User: The target is a single-stranded DNA-binding protein from an unclassified Microbacterium.

Target sequence: MALRTSTGIRGFVVSDPLLTHTLQRARLYFRFGQERPGSPAAEREYDYGDMVLFGSAAESAYEHLRKGDRFTAEGRVRTDETGRSQFIAGSIGVNGQNHHIRVLHSPAAARDAASADPPSAPERLASSATRE

Starting minibinder: DDDLEDEFIDFLDDLREEAKKYAGGGKEEILEFLLKRFQKEMKKFERKLGREAKEKGMSDEEMDEYFDEFFTSIMKQFFEFIMMIESFDQ

In silico complex, binder last:
Amino acid sequence: MALRTSTGIRGFVVSDPLLTHTLQRARLYFRFGQERPGSPAAEREYDYGDMVLFGSAAESAYEHLRKGDRFTAEGRVRTDETGRSQFIAGSIGVNGQNHHIRVLHSPAAARDAASADPPSAPERLASSATRE
Amino acid sequence: DDDLEDEFIDFLDDLREEAKKYAGGGKEEILEFLLKRFQKEMKKFERKLGREAKEKGMSDEEMDEYFDEFFTSIMKQFFEFIMMIESFDQ
């Protein structure tokens, strides 16, 4: 059996995500940006697109993605009627490549992690949230 | 159907007039109002789209794609509408 693959992209959130619900399912929409390959840092160029998620992925992303966050998403590209690119994501996560990320798996673990001393047992790969 | 797109445009025109009642209010108050009204209107459009899809004999897969394309389009239009309303701050 061959591995199942899908298209992945990386980018950053440029607008506040908009979450809506209908009887069918939840939908999340936001604008995202990508640095154009080869552009120099002093004159950085960007491409922009629309990000769309549905269902539980939309609700989950709304809880943890904010304007300015970097992300990795998997899904498919679609072109709208005006020729603009959309990415329909099946899943999306915060891209912590250049930042510290702490993953909290339960309310009890989150309360323990917030109270003073370091946790007694690691749950997953995590690092302290410290900006430099 | 052209009628549903026209109905959404009419909704945004009505919403623009309603938003004038918040002139001088905080940006958060105006945004909360707009989002609540949009969310309510989305449910009406879902019912109308459902009737249209049944009349056309769409499969479940065809109907899901039809809904997702329509709602993606109007979410983009609503996002642009919000940006326009916020730019009226002087």

Reply: Every structure and binding outcome discussed here is a computational prediction, not a measurement.

User: Is Leu35Phe + Glu65Phe + Phe79His something I'd regret ordering, binding-wise?

Reply: Probably; predicted binding gets worse. In the binder's second helix, Phe35 packs on target Leu18, which leucine only grazed, while binder Phe38 trades target Thr20 for Leu18. In the third helix, position 65 still has no lasting contact, and His79 keeps phenylalanine's packing on target Ser15, Tyr29 and Arg31, adding a hydrogen bond to Ser15. These contacts don't explain the loss. The starting design remains the current lead, the basis for each variant until one beats it.

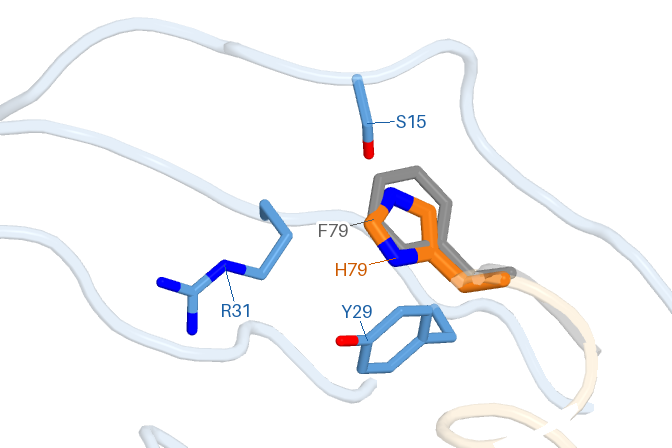
Phe79His beside target Ser15, Tyr29 and Arg31, with the old binder overlaid on the new pose, the old side chain gray, the new one orange and target residues blue. Here and below, any dashes link polar atoms that lie close in one sampled model; the text follows the consensus of the predictions, so the two can differ.

User: Gain, loss or no change from Gln39Phe + Asp68Arg + Glu69Asp?

Reply: A large predicted loss, with no reliable placement on the target. Binder Gln39 hydrogen-bonded to the backbone of target His21, which phenylalanine's side chain cannot do. Binder Asp68 formed salt bridges with target Arg25 and Arg27, where an arginine would likely be repelled, while Glu69 only brushed target Arg78. The blame can't be apportioned among the three.

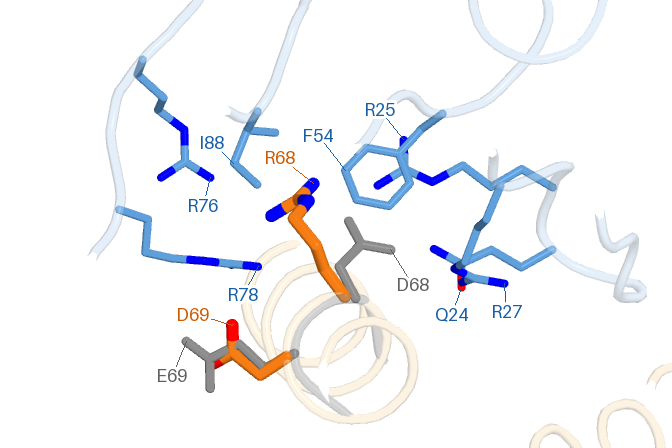
Asp68Arg + Glu69Asp overlaid on the earlier pose, near target Arg25, Arg27, Phe54 and Arg78.

User: Is it true that Asp64Met would leave binding to the target unaffected?

Reply: No, binding is predicted to rise. Asp64, in the binder's third helix, hydrogen-bonded to target Gln24. Methionine gives up that bond but packs against both Gln24 and Arg25. Covering the carbon-rich parts of those side chains may be worth more than a hydrogen bond that competes with water. This variant becomes the current lead.

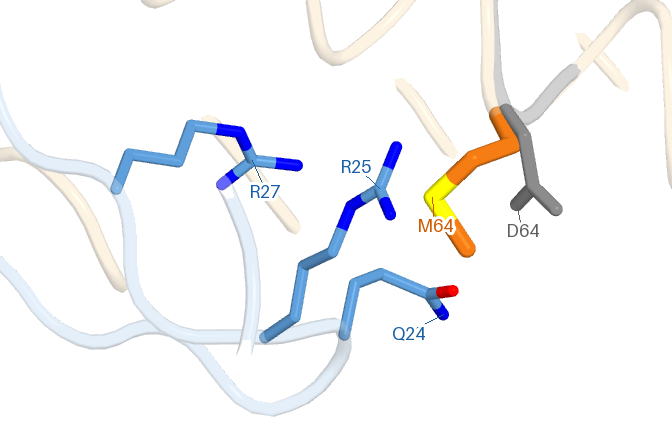
Asp64Met near target Gln24, Arg25 and Arg27, with the old binder overlaid on the new pose.

User: Is the Glu69Pro variant going to bind the target worse?

Reply: Yes, far worse in the prediction. Binder Glu69 scarcely reached target Arg78, and proline makes no lasting contact. The damage appears in the second helix, where binder Phe38 leaves target Thr20, and Gln39 and Glu46 lose hydrogen bonds to target His21 and Thr22. Proline lacks a backbone NH, and at this spot it may distort the third helix enough to unsettle its neighbor.

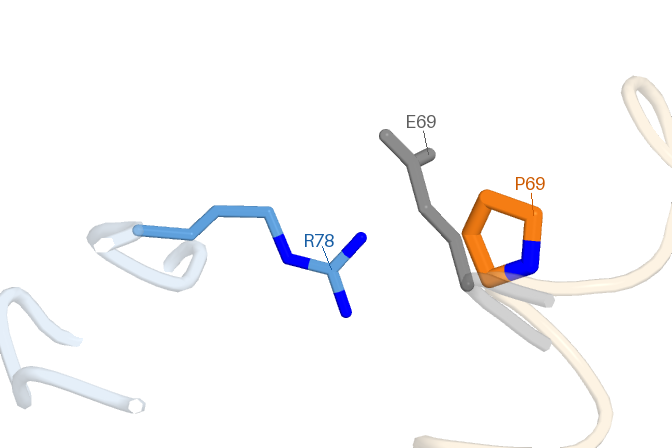
Glu69Pro with target Arg78.

User: After Gln39His + Phe67Ile + Lys76Ala, how well does this binder bind?

Reply: Probably much less well than before, and in a shifted pose. His39 rests on target Thr20 without glutamine's bond to His21. Ile67 only skims the target, where phenylalanine packed on Gln24. Ala76 touches target Arg84 but lacks lysine's packing on Tyr29 and salt bridges to Asp50 and Asp80. Binder Phe71 also leaves target Thr22 and Arg27. New contacts elsewhere evidently don't compensate, though no single replacement can be blamed.

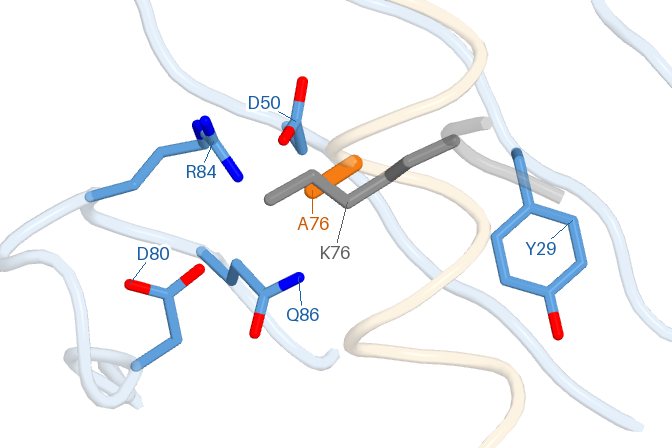
Lys76Ala among target Tyr29, Asp50, Asp80 and Arg84.

User: I'd like to ask whether Leu35Arg + Gln39Pro + Phe79Leu is bad news for binding.

Reply: Yes, very bad news in the prediction, which finds no convincing complex. Arg35 would bring a charge near hydrophobic target Leu18. Pro39 removes the side chain that bonded to target His21 and may bend the second helix. Leu79 offers less surface than the ring that lay on target Ser15, Tyr29 and Arg31. Any of these could contribute.

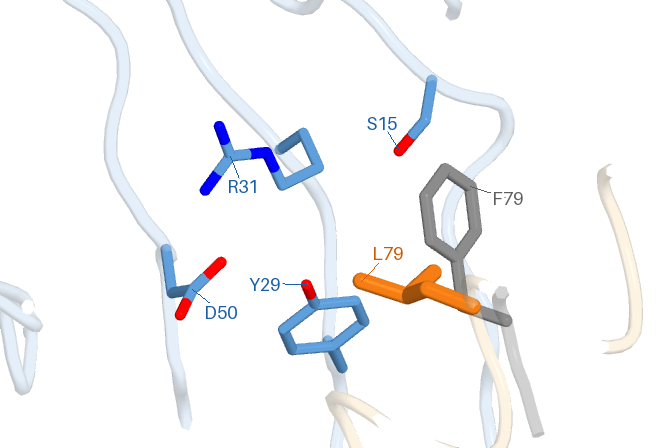
Phe79Leu overlaid on the earlier pose, near target Ser15, Tyr29 and Arg31.

User: Would I regret ordering Glu46Asp?

Reply: Probably; modelled binding gets worse. Glu46, in the binder's second helix, hydrogen-bonds to target Thr22 and the backbone of Leu23 and Gln24. Aspartate keeps the Leu23 bond and makes a different one to Gln24, but loses those to Thr22 and the Gln24 backbone. Being one carbon shorter, it seems to fit this loop less well.

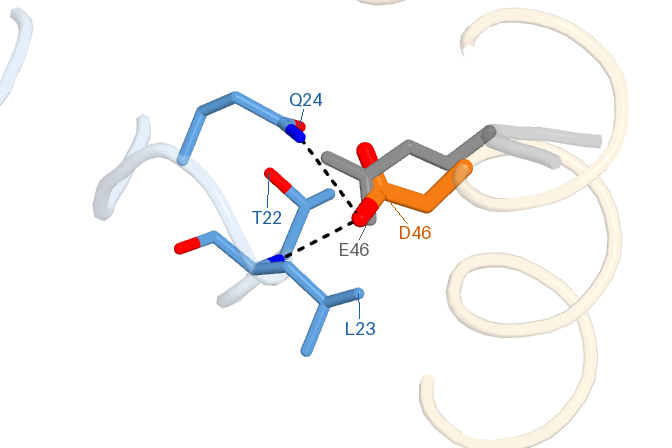
Glu46Asp beside target Thr22, Leu23 and Gln24.

User: Gain, loss or no change from Leu31Lys + Glu32Lys + Phe71Leu?

Reply: A large computed loss. Binder positions 31 and 32 make no lasting target contact before or after. Phe71 spanned target Thr22 and Arg27, whereas leucine reaches only Arg27, and binder Phe38, Gln39 and Glu46 each lose a contact too. The missing ring is a plausible cause, but the lysines could also disturb the binder's own fold.

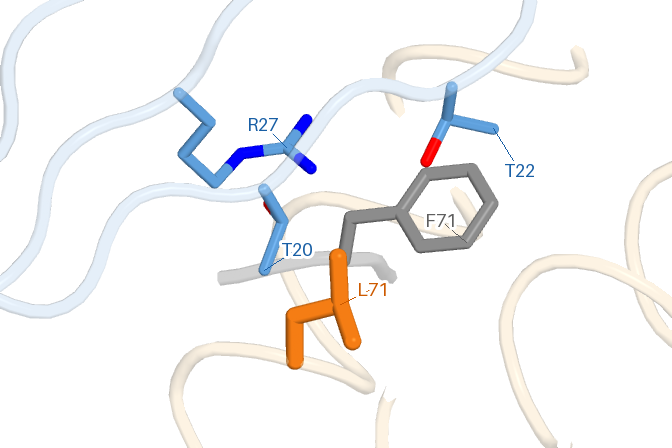
Phe71Leu near target Thr20, Thr22 and Arg27.

User: Is it true that Lys36Met would leave binding unaffected?

Reply: Yes, essentially unaffected in the prediction. Neither side chain holds a contact with the target from this spot in the second helix, which probably explains the indifference. The current lead keeps Lys36.

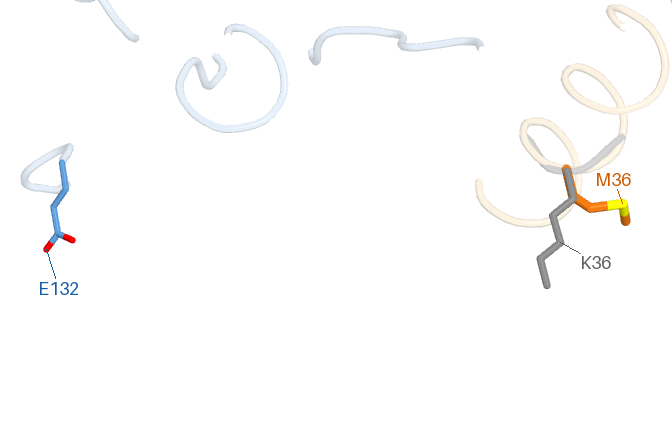
Lys36Met with target Glu132.

User: Is the Gln39Asn + Met64Phe + Phe78Ala variant going to bind worse?

Reply: Yes, it's expected to be far worse, with no dependable pose. Asn39 may be too short for glutamine's bond to target His21. Phe64 puts a rigid ring where flexible methionine fitted against target Gln24 and Arg25, and Ala78 removes the ring that packed on target Leu18. Their separate effects are unknown.

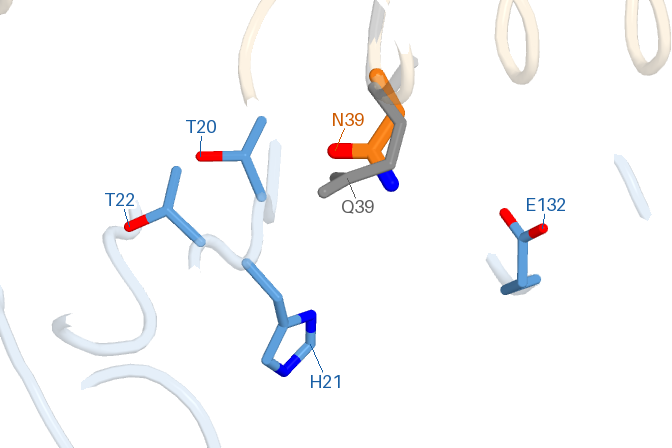
Gln39Asn overlaid on the earlier pose, near target Thr20, His21 and Thr22.

User: After Gln39Leu alone, how well does the binder bind?

Reply: Probably much less well; no credible complex is predicted. Leucine is close to glutamine in size, but its side chain cannot hydrogen-bond to the backbone of target His21. That suggests this exposed stretch of target strand favors a polar partner at binder position 39.

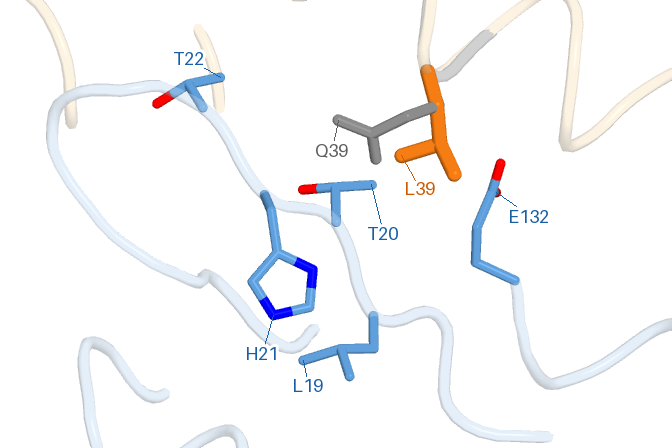
Gln39Leu overlaid on the earlier pose, near target Leu19, Thr20, His21 and Thr22.

User: Is Leu35Met + Asp68Asn + Phe71Met bad news for binding?

Reply: Yes, very bad news computationally, with the binder's position left unresolved. Binder Leu35 had only slight contact with target Leu18. Asn68 keeps aspartate's shape but loses the charge that paired with target Arg25 and Arg27, and Met71 removes the ring against target Thr22 and Arg27. Weakening both partners of Arg27 may be costly, though neither replacement is isolated.

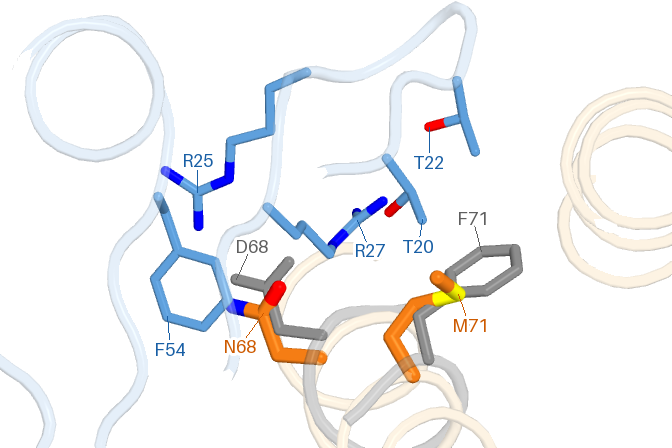
Asp68Asn + Phe71Met overlaid on the earlier pose, near target Thr22, Arg25, Arg27 and Phe54.

User: Is Glu69Thr + Phe79Leu + Glu80Lys something I'd regret ordering?

Reply: Probably; predicted binding falls sharply, and no trustworthy pose emerges. Binder Glu69 hardly met target Arg78, and Leu79 again replaces the ring on target Ser15, Tyr29 and Arg31. Lys80 would turn a salt bridge with target Arg84 into a meeting of positive charges, an obvious but unproven suspect.

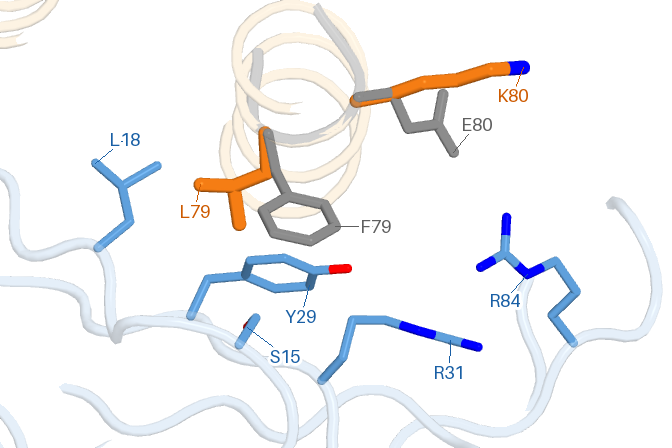
Phe79Leu + Glu80Lys overlaid on the earlier pose, near target Ser15, Tyr29, Arg31 and Arg84.

User: Gain, loss or no change from Lys76Glu?

Reply: A large predicted loss, without a well-defined complex. Binder Lys76 packed on target Tyr29 and formed salt bridges with target Asp50 and Asp80. Glutamate might suit nearby target Arg84, but repulsion from the two aspartates likely outweighs that.

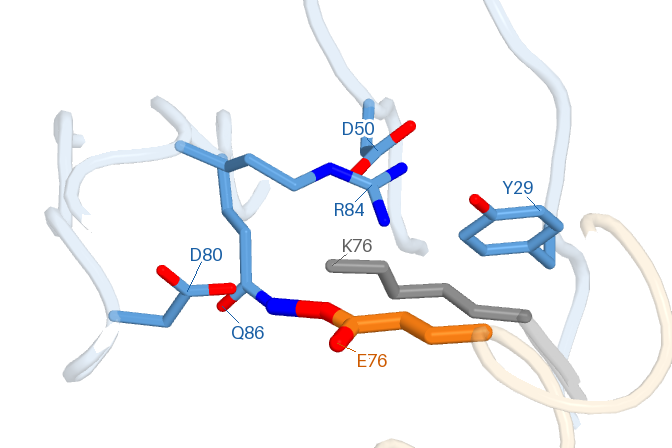
Lys76Glu among target Tyr29, Asp50, Asp80 and Arg84.

User: Is it true that Glu32Gln + Leu35Gly + Met63Ala would leave binding unaffected?

Reply: No, modelled binding drops steeply, and the pose becomes uncertain. Binder Glu32 had no lasting contact, while Leu35 and Met63 merely grazed target Leu18 and Gln24, so the contacts explain little. Glycine destabilizes helices, and trimming two hydrophobic side chains may loosen the binder itself.

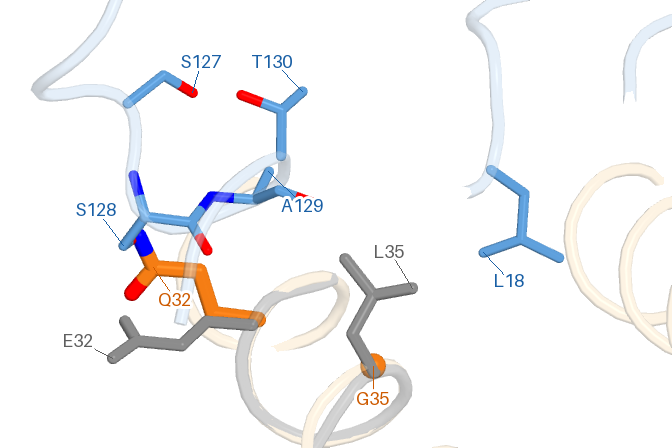
Leu35Gly + Glu32Gln overlaid on the earlier pose, with target Leu18 and Ser127 to Thr130.

User: Is the Glu46Ala variant going to bind worse?

Reply: Yes, far worse by prediction, with no secure placement. Alanine's side chain can make none of glutamate's hydrogen bonds to target Thr22, Leu23 and Gln24. Aspartate kept part of that network and cost less, suggesting that binder position 46 is an anchor needing both polarity and reach.

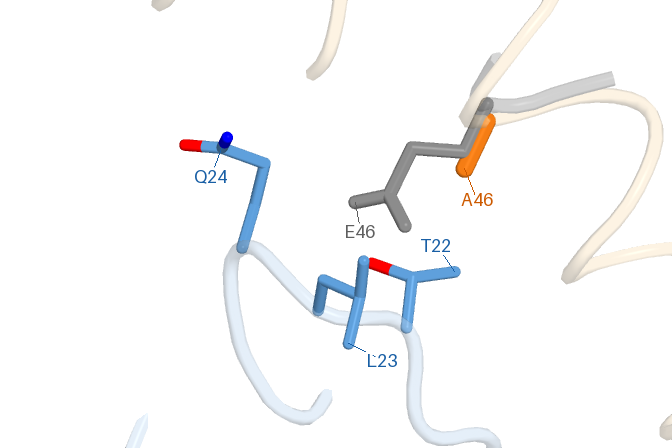
Glu46Ala overlaid on the earlier pose, beside target Thr22, Leu23 and Gln24.

User: After Lys76Pro, how well does the binder bind?

Reply: Probably better than before. Proline keeps the packing on target Tyr29 and Asp50, dropping lysine's salt bridges but also its like-charge encounter with target Arg84. Elsewhere, the backbone of binder Met64 gains a hydrogen bond to target Arg27, and Phe67 moves from target Gln24 onto Thr22 and Leu23, while Glu46 loses its bonds to Thr22 and Gln24. A compact, neutral ring may suit this patch of mixed charges, and here proline may reshape the helix helpfully, unlike at position 69. This becomes the current lead.

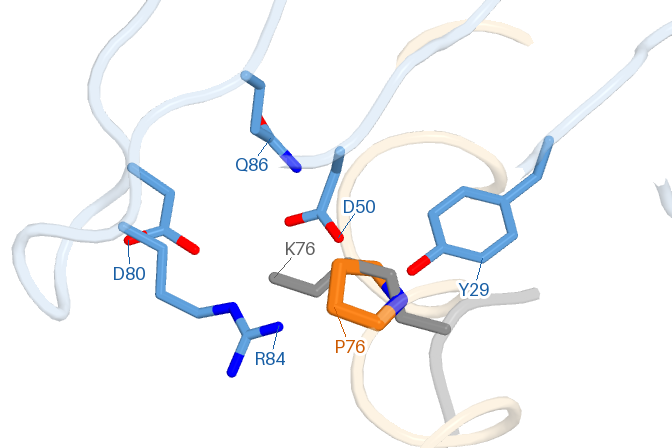
Lys76Pro among target Tyr29, Asp50, Asp80 and Arg84.

User: I'd like to ask whether Phe8Arg is bad news for binding.

Reply: Yes, it's predicted to be bad news. Position 8, in the binder's first helix, has no lasting target contact either way, and binder Met42 even gains packing on target Thr22. The interface doesn't explain the loss; perhaps phenylalanine supports the helical bundle in a way that charged arginine cannot.

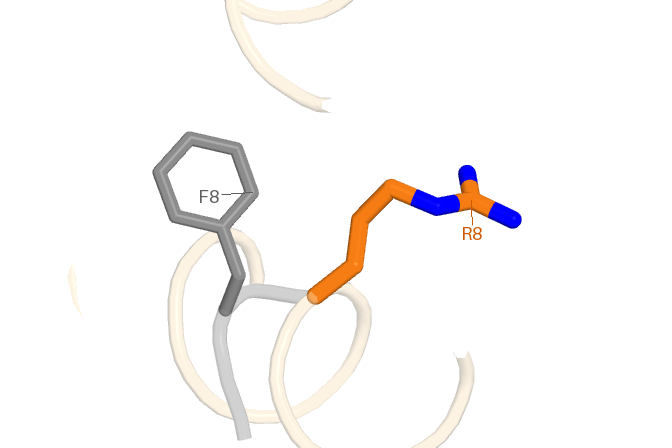
Phe8Arg, with no target residue close enough to be drawn.

User: Would I regret ordering Gln39His + Gln77Arg + Phe79Gln?

Reply: No, it improves predicted binding. In the current lead, binder Gln39 only brushes target Leu19 and Thr20, whereas His39 hydrogen-bonds to the Leu19 backbone. Position 77 has no lasting contact before or after. Gln79 keeps the packing on target Ser15 and Tyr29 but leaves Arg31, and binder Pro76 now also meets target Arg84. The new bond may help, but credit belongs to the set, and His39 appeared earlier in a losing combination. All three replacements are carried forward.

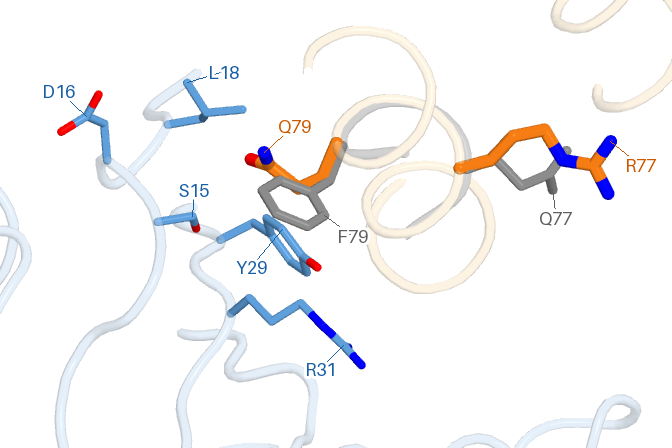
Phe79Gln + Gln77Arg near target Ser15, Leu18, Tyr29 and Arg31.

User: Which design comes out best overall?

Reply: That last variant, which carries Gln39His + Asp64Met + Lys76Pro + Gln77Arg + Phe79Gln. It is predicted to bind far better than the starting design, with a confidently modelled interface.

Final sequence: DDDLEDEFIDFLDDLREEAKKYAGGGKEEILEFLLKRFHKEMKKFERKLGREAKEKGMSDEEMMEYFDEFFTSIMPRFQEFIMMIESFDQ

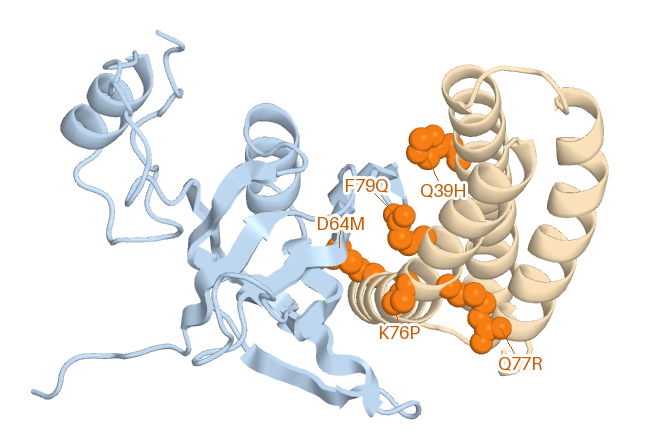
The whole final complex, with the target pale blue, the binder pale orange and side chains that differ from the start as orange spheres.

User: What does this target want from a binder?

Reply: The predictions favor two helices lying against its strands and the loop around target Leu23. On the binder's second helix, they favor a hydrogen-bonding side chain at 39, facing the target backbone, and a long polar one at 46, where glutamate beats aspartate and alanine.

On the third helix, they favor methionine over aspartate at 64, against target Arg25, and proline over lysine or glutamate at 76, against target Tyr29 and Asp50. The best design also keeps Asp68 paired with target Arg25 and Arg27, Glu69 with target Arg78, and Glu80 with target Arg84. Binder Phe38, Phe67, Phe71, Met75 and Phe78 supply hydrophobic packing across target Leu18, Thr20, Thr22, Leu23 and Tyr29, while position 79 can be polar. The case for keeping these charges and bulky side chains rests mostly on contacts and combined replacements, so it is less certain.

The predictions argue against leucine at binder position 39, shortening 46, proline at 69, a negative charge at 76 and arginine at 8. More tentatively, they discourage removing the acids at 68 and 80 or the aromatic ring at 71.